Design review: a nanobody against a bacterial DUF3781 protein

The starting design was a 126-residue nanobody, modelled with all three CDR loops resting against a bacterial DUF3781 domain-containing protein. The target sequence may represent just one domain of that protein. Every structure and binding effect described here was computed, not measured.

Target sequence: MEHLLKAIIMERLCYTQLVYDRINRKLGLHLSPQEIESFVSDIIKCTDEAHILKKGKNYYISNGTVHIRITINSATYRVITVDKI

Starting nanobody: QVQLQESGGGLVAAGGSLRLSCAASGNLASFLVVGWYRQAPGKERELVASILIGGTTSYADSVKGRFTISRDNAKNTVYLAMASLKPEDTAVYYCAAAEIRRGIGSLSSPDSYDYWGQGTQVTVSS

Co-folded model of the target and the binder:
């Protein structure tokens, strides 16, 4: 059964200028904003919907293959941060 | 420790097709990006195509519409399908991969890639 949540997240993802700098700093990368958006979108795309948890005001999208968790506001779909896991 | 092995190169007439394969010894699904580079005699190594972890692809202008990069995570392999080959495509083709690590810059820069294959020769005759 296909789930609508991942499709909604992919459609509505948005970014602030500060989050690009935060993601680069948190992961030690030097990617352009476009590269970061592709990177984040691709990780979400290849993450099983079962690993998307709504907790409080956020979705936590955990991909154990690349050891990355993406945190997204569940009301605005703004990317808040990423973390190594 | 990741090892990459290219195969599928050879001699082909202009207008022909080849499919290159890059087999990985590690978990291909864990790479941020896999790219195909080529180096013709006397020229610098250039990015031909790349594929990100979730399938987003990018191509050099010189190969757009003729080459297709794809990945098969079950077979731990990335492919470069080359069609409408021209003598100018003659080069050694290298597979390269990067995991997420500190210091990765532009994904088009060869310095961002830590793992390289030994290369496979593609020769396109006129």
């Amino acid at each position: 059964m296909e789930h609508l949540l991942k499709a909604i997240i992919m459609e509505r993802l948005c970014y602030t200028q500060l989050v690009y700098d935060r993601i680069n700093r948190k992961l030690g990368l030097h990617l352009s904003p476009q590269e970061i958006e592709s990177f984040v979108s691709d990780i979400i795309k290849c993450t099983d919907e079962a690993h998307i948890l709504k907790k409080g005001k956020n979705y936590y999208i955990s991909n154990g293959t690349v050891h990355i968790r993406i945190t997204i506001n569940s009301a605005t779909y703004r990317v808040i941060t990423v973390d190594k896991i | 420790q990741v090892q990459l092995q290219e195969s599928g190169g050879g001699l082909v007439a202009a207008g022909g097709s080849l499919r290159l394969s890059c087999a990985a010894s590690g978990n291909l699904a864990s790479f941020l990006v896999v790219g195909w580079y080529r180096q013709a005699p006397g020229k610098e190594r250039e990015l031909v195509a790349s594929i990100l972890i979730g399938g987003t692809t990018s191509y050099a202008d010189s190969v757009k519409g003729r080459f297709t990069i794809s990945r098969d995570n079950a077979k731990n392999t990335v492919y470069l399908a080359m069609a409408s080959l021209k003598p100018e495509d003659t080069a050694v083709y290298y597979c390269a991969a990067a995991e997420i690590r500190r210091g990765i810059g532009s994904l088009s820069s060869p310095d961002s890639y830590d793992y390289w294959g030994q290369g496979t020769q593609v020769t396109v005759s006129s």

Numbering runs sequentially along each chain, without an antibody scheme. The binder's CDR2 lay against a target helix, with Gly54, Gly55 and Thr56 hydrogen bonding to the target's Asp42. Binder residues Leu32 and Ile100 rested on the target's Phe39. CDR3 followed a target loop, pairing backbones with Gly28 and His30, and reached Glu35 on the helix. Each trial mutated the best design so far and was compared with it.

Trial 1 tested T56K in CDR2, where the threonine hydrogen bonded to the target's Asp42 through both backbone and side chain. Predicted binding was much weaker, and no reliable pose emerged. Although lysine complements aspartate in charge, its long chain probably could not replace a short hydroxyl bond.

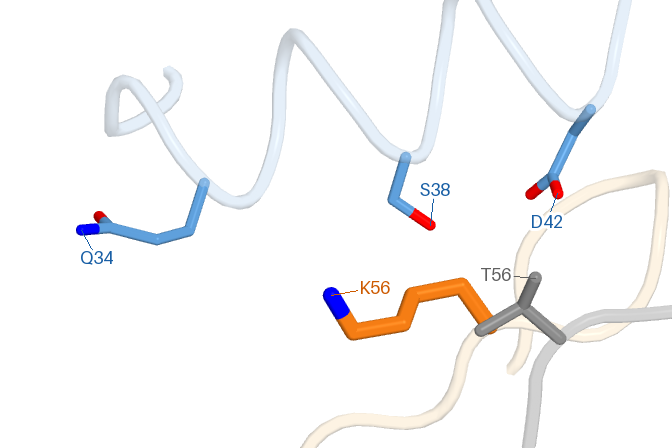
T56K beside the target's Ser38 and Asp42, with the old side chain gray, the new one orange and target residues blue. In every panel, a dashed line is a polar contact in that particular model; some don't hold up in repeat predictions, and the text doesn't count them.

Trial 2 combined G55T + R101E. The backbone of Gly55 bonded to the target's Asp42, while Arg101 in CDR3 only grazed the target's Leu27, Gly28 and Leu29. The pair was far inferior by the score and could not be placed with confidence. Either a branched residue in the glycine turn or the charge reversal could have been responsible.

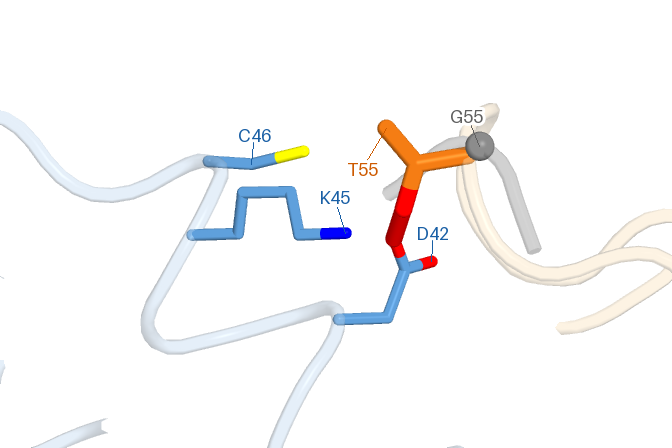
G55T with the target's Asp42, Lys45 and Cys46.

Trial 3 introduced L32F + I53P. Leu32 in CDR1 touched the target's Phe39, and Ile53 in CDR2 lay against its Asp42, Cys46 and Val66. This combination was predicted to be beneficial and was carried forward. Phe32 reached Ile68 as well as Phe39, and Pro53 sat on Ile43 and Val66. The binder's Leu52 shifted from Ser38 to Phe39, while its Gly103 lost a backbone bond to Gly28. The larger ring may have covered more hydrophobic surface and the proline may have stiffened CDR2, but the trial did not separate their contributions.

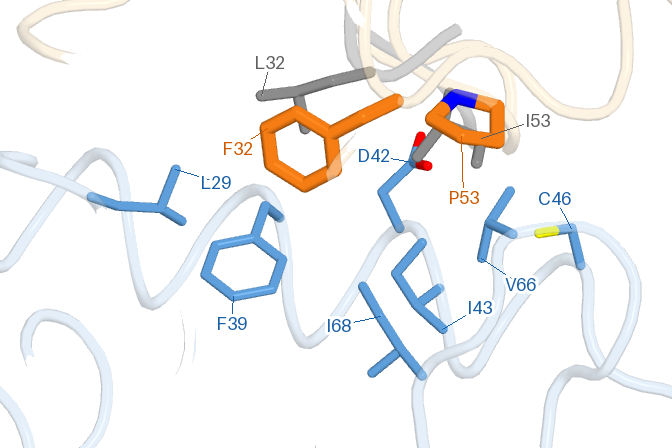
L32F + I53P among the target's Phe39, Ile43, Val66 and Ile68.

In trial 4, S30A + P53T replaced a CDR1 serine that brushed the target's Thr65 and Val66, along with the proline on its Ile43 and Val66. The result was predicted to be strongly deleterious, with no dependable pose. A polar, less constrained residue at 53 may have suited that hydrophobic spot poorly, though losing the serine could also have mattered.

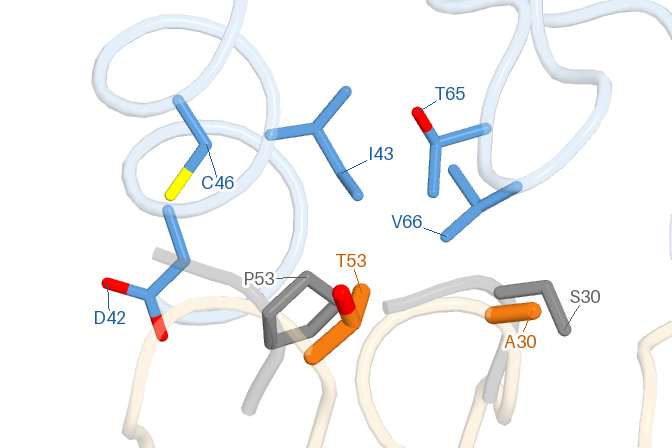
S30A + P53T near the target's Ile43, Thr65 and Val66.

Trial 5 made R101L alone. In the model of the best design so far, the arginine lay against the target's His67 and hydrogen bonded to it. Predicted binding was far weaker, and the binder's placement became uncertain. Leucine cannot form a side-chain hydrogen bond, which may explain part of the loss.

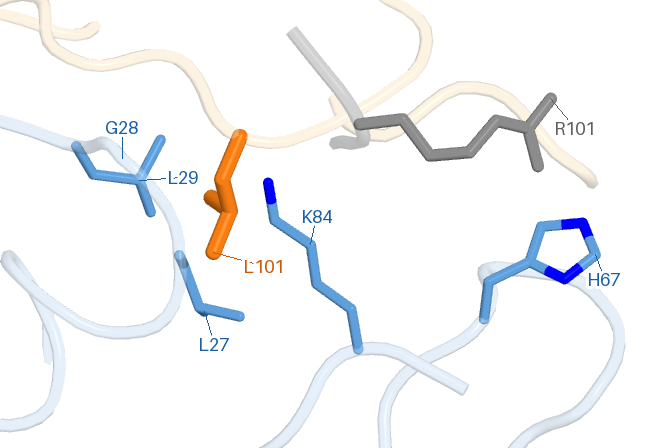
R101L laid onto the earlier design's pose, near the target's His67 and Lys84.

Trial 6, G54A, added a methyl group to a glycine whose backbone bonded to the target's Asp42 and Lys45. The variant was inferior by the score. Ala54 touched both residues and kept the bond to Asp42, but lost the one to Lys45. Even a small side chain seemed to disturb this closely fitted turn.

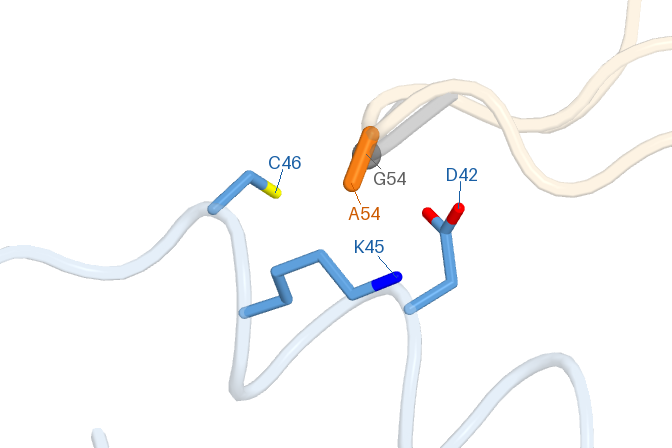
G54A with the target's Asp42, Lys45 and Cys46.

Trial 7 tried I100L in CDR3, where the isoleucine then contacted the target's Leu27, Leu29 and Ile68. Predicted binding was stronger, and the mutation was kept. Leu100 held Leu29 and Ile68, while the binder's Arg102 settled against Leu27 and Gly28. The binder's Leu52 regained Ser38, although its Ile104 lost a backbone bond to Gly28. Moving the branch point away from the backbone may have let CDR3 fit the target loop more comfortably.

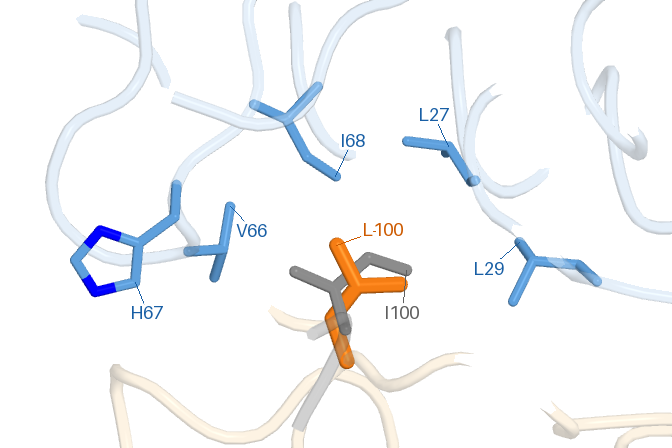
I100L among the target's Leu27, Leu29 and Ile68.

Trial 8 placed G54P at the glycine that bonded to the target's Asp42 and Lys45. It was far inferior by the score and yielded no trustworthy pose. Proline lacks a backbone NH and sharply restricts backbone angles. Together with the alanine result, this suggested that the turn needed glycine's small size or flexibility.

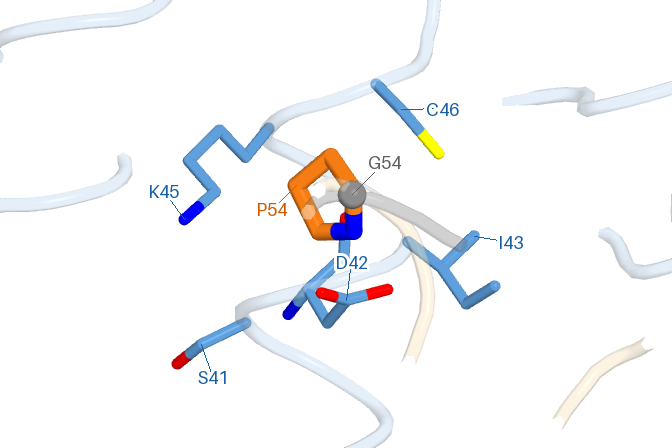
G54P laid onto the earlier design's pose, by the target's Asp42 and Lys45.

Trial 9, P53I, restored the original residue where proline rested on the target's Val66. The reversion was predicted to be strongly deleterious. Ile53 still touched Val66, but elsewhere the binder's Leu52 lost Phe39, Thr56 no longer lay against Asp42, and Arg102 lost Leu27. Proline therefore mattered in its own right in this background, probably by shaping the loop and positioning its neighbours.

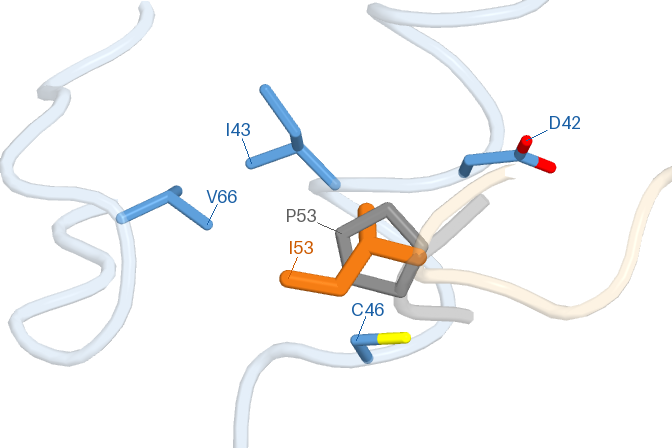
P53I with the target's Asp42, Ile43, Cys46 and Val66.

Trial 10 paired G55Y + R102Y, changing a glycine bonded to the target's Asp42 and an arginine lying on its Leu27 and Gly28. Predicted binding was weaker. Tyr55 preserved the backbone bond without adding contacts, and Tyr102 kept only Gly28. The lost Leu27 contact was a plausible cause, but strain in CDR2 could not be excluded.

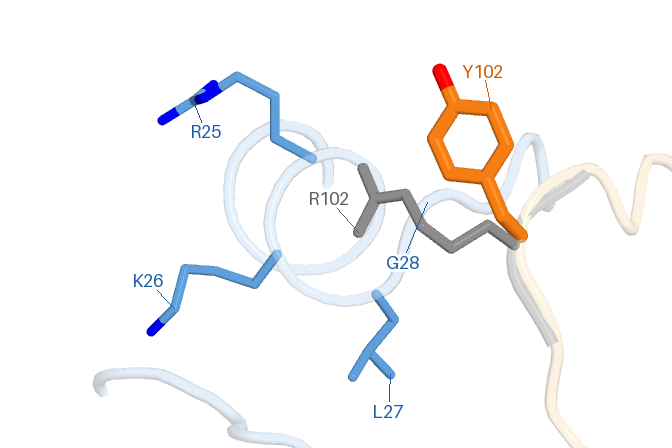
R102Y beside the target's Lys26, Leu27 and Gly28.

Trial 11 applied R102L to the same arginine on the target's Leu27 and Gly28. This mutation was predicted to be deleterious. Leu102 made no stable contact, and although the binder's Leu100 picked up Leu27, its Ile104 and Phe-free CDR3 neighbour Leu107 lost backbone bonds to His30 and Glu35, respectively. Leu52 also came off the target's Ser38. Arginine's long chain may have helped hold CDR3 along the target loop.

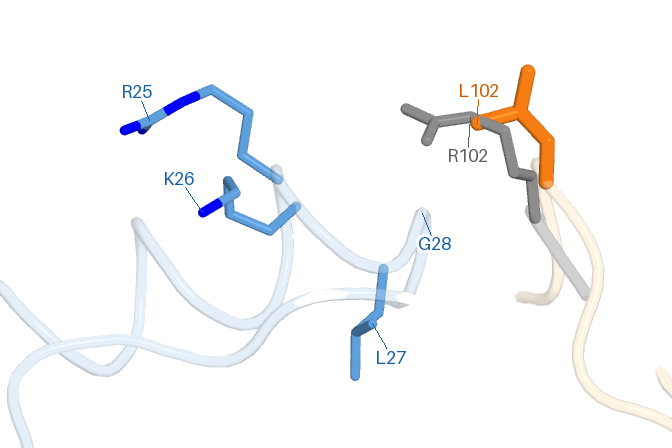
R102L with the target's Arg25, Lys26, Leu27 and Gly28.

Trial 12 made L100I + S108G in CDR3. Leu100 contacted the target's Leu29 and Ile68, and Ser108 only skimmed its Glu35. By the score, the variant was far inferior. Ile100 added Leu27, but the binder's Arg102 lost Leu27 and Gly28, Leu52 lost Ser38, and Gly108 had no lasting contact. This largely reversed the rearrangement of trial 7, though added flexibility from the glycine may also have contributed.

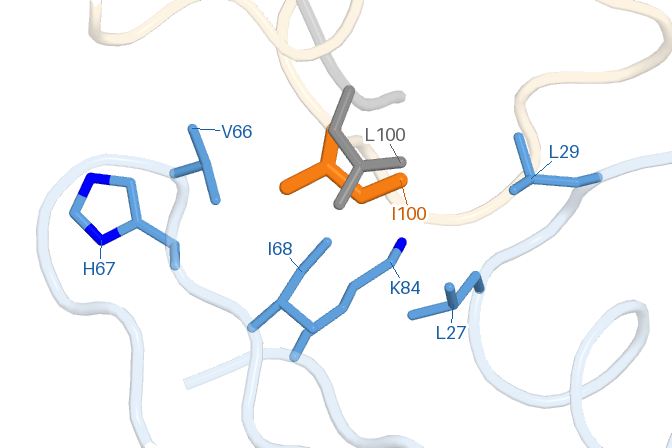
L100I among the target's Leu27, Leu29 and Ile68.

Trial 13, F32Y, added a hydroxyl to the CDR1 ring resting on the target's Phe39. Predicted binding was much weaker. Tyr32 stayed on Phe39 and the binder's Leu100 also reached it, but Leu52 lost that contact and Leu107 no longer lay against Glu35. The hydroxyl gained no hydrogen bond to the target and probably crowded a hydrophobic cluster.

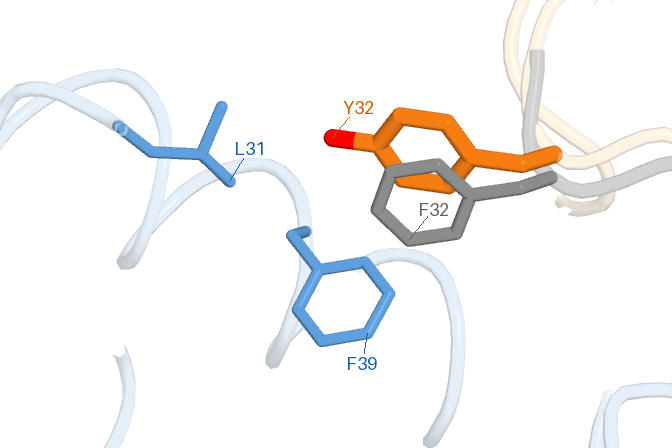
F32Y with the target's Leu31 and Phe39.

Trial 14 tested L100M at the leucine on the target's Leu29 and Ile68. The change was predicted to be highly deleterious. Met100 kept both contacts and extended to Phe39, while the binder's Leu52 lost Phe39 and Arg102 lost Leu27. As with isoleucine, touching more of the target from this position appeared to come at the expense of other binder residues.

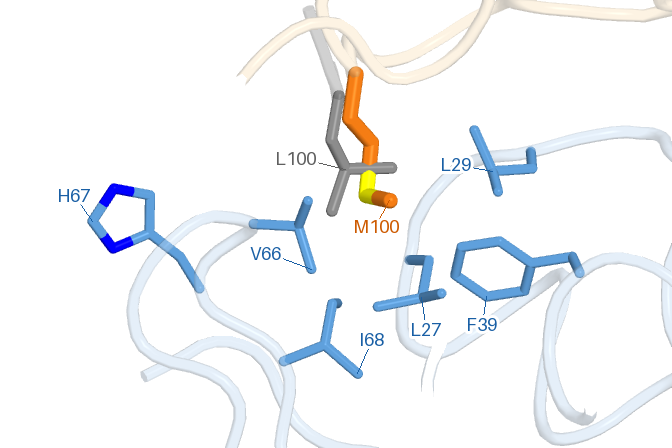
L100M among the target's Leu29, Phe39 and Ile68.

Trial 15 was R101Y, at an arginine that in this model only lightly touched the target's Leu27, Gly28 and Leu29. The variant was far inferior by the score, without a well-defined pose. Such slight contacts did not explain the loss. Since every variant replacing Arg101 had fared this way, its charge or its influence on the shape of CDR3 may have mattered.

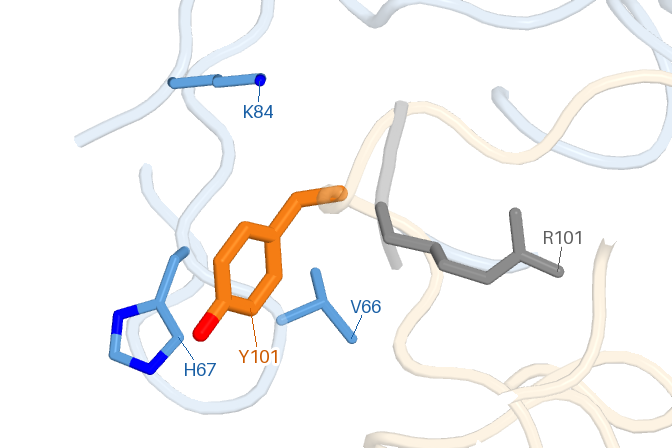
R101Y near the target's Val66, His67 and Lys84.

Trial 16 introduced L107F in CDR3, where the leucine lay on the target's Leu31 and Glu35 and bonded to Glu35 through its backbone. The variant was superior by the score and became the best design so far. Phe107 retained the same partners and the same bond, so the contacts alone did not explain the gain. Its broader ring may have covered Leu31 and the aliphatic part of Glu35 more fully.

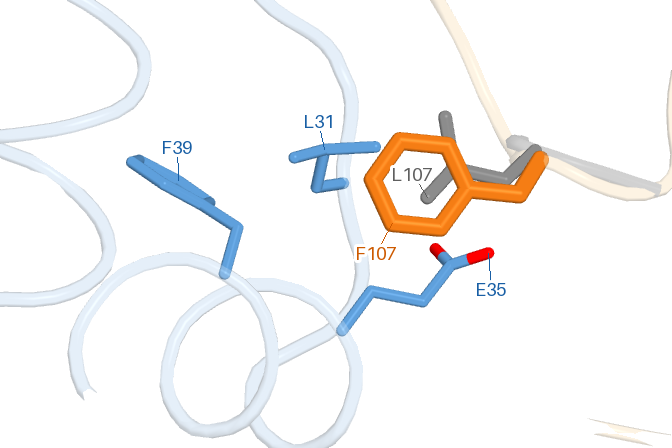
L107F with the target's Leu31, Glu35 and Phe39.

Trial 17 repeated R102L in this new background, where the arginine still lay on the target's Leu27 and Gly28. Predicted binding was far weaker. Leu102 kept only Gly28. The binder's Phe32, Pro53 and Leu100 gained hydrophobic contacts, but Leu100 lost a backbone bond to the target's Lys84 and Ser106 lost its bond to Glu35. Once again, removing this arginine seemed to loosen hydrogen bonding along CDR3.

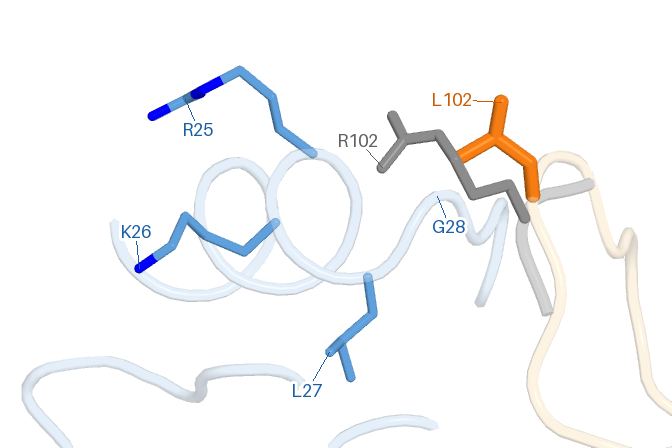
R102L beside the target's Lys26, Leu27 and Gly28.

Trial 18 combined L52R + S106E. Leu52 in CDR2 rested on the target's Ser38, Phe39 and Asp42, and Ser106 in CDR3 hydrogen bonded to its Glu35. The pair was predicted to be strongly deleterious and gave no convincing pose. Arginine would bring charge against Phe39, and glutamate would face another acid, so either could have been at fault.

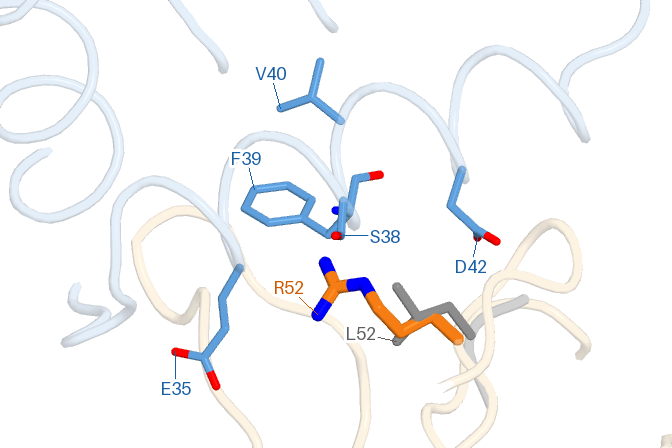
L52R laid onto the earlier design's pose, by the target's Ser38, Phe39 and Asp42.

The best design overall came from trial 16 and carried L32F + I53P + I100L + L107F. Its predicted binding was far stronger than that of the starting design, and its interface was modelled with confidence.

Final nanobody: QVQLQESGGGLVAAGGSLRLSCAASGNLASFFVVGWYRQAPGKERELVASILPGGTTSYADSVKGRFTISRDNAKNTVYLAMASLKPEDTAVYYCAAAELRRGIGSFSSPDSYDYWGQGTQVTVSS

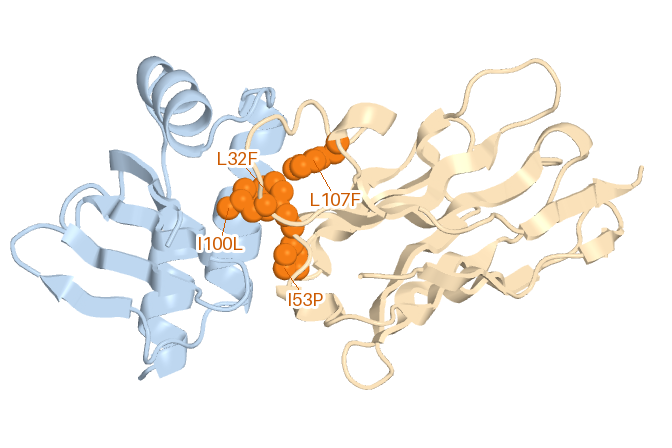
The whole final complex, with the target pale blue, the binder pale orange and side chains that differ from the start shown as orange spheres.

For this target, the predictions favored closely fitted nonpolar side chains over the patch formed by its Leu29, Phe39, Val66 and Ile68. In the binder, that meant phenylalanine at 32, proline at 53 and leucine at 100, alongside the original Leu52. They also favored phenylalanine at 107, over the target's Leu31 and Glu35. Around that core, the best model kept Gly54, Gly55 and Thr56 bonded to the target's Asp42, Gly103 and Ile104 paired with the backbone of its Gly28 and His30, and Ser106 bonded to its Glu35. Arginine was preferred at both 101 and 102, however modest its contacts looked.

The predictions disfavored a hydroxyl on the ring at 32, isoleucine at 53, alanine or proline at 54, lysine at 56, and isoleucine or methionine at 100. Larger residues at 55 and charges at 52 or 106 were suspect, but were tested only alongside other mutations. Extra hydrophobic contact was not favored when it displaced neighbouring side chains or cost hydrogen bonds at the edge of the patch.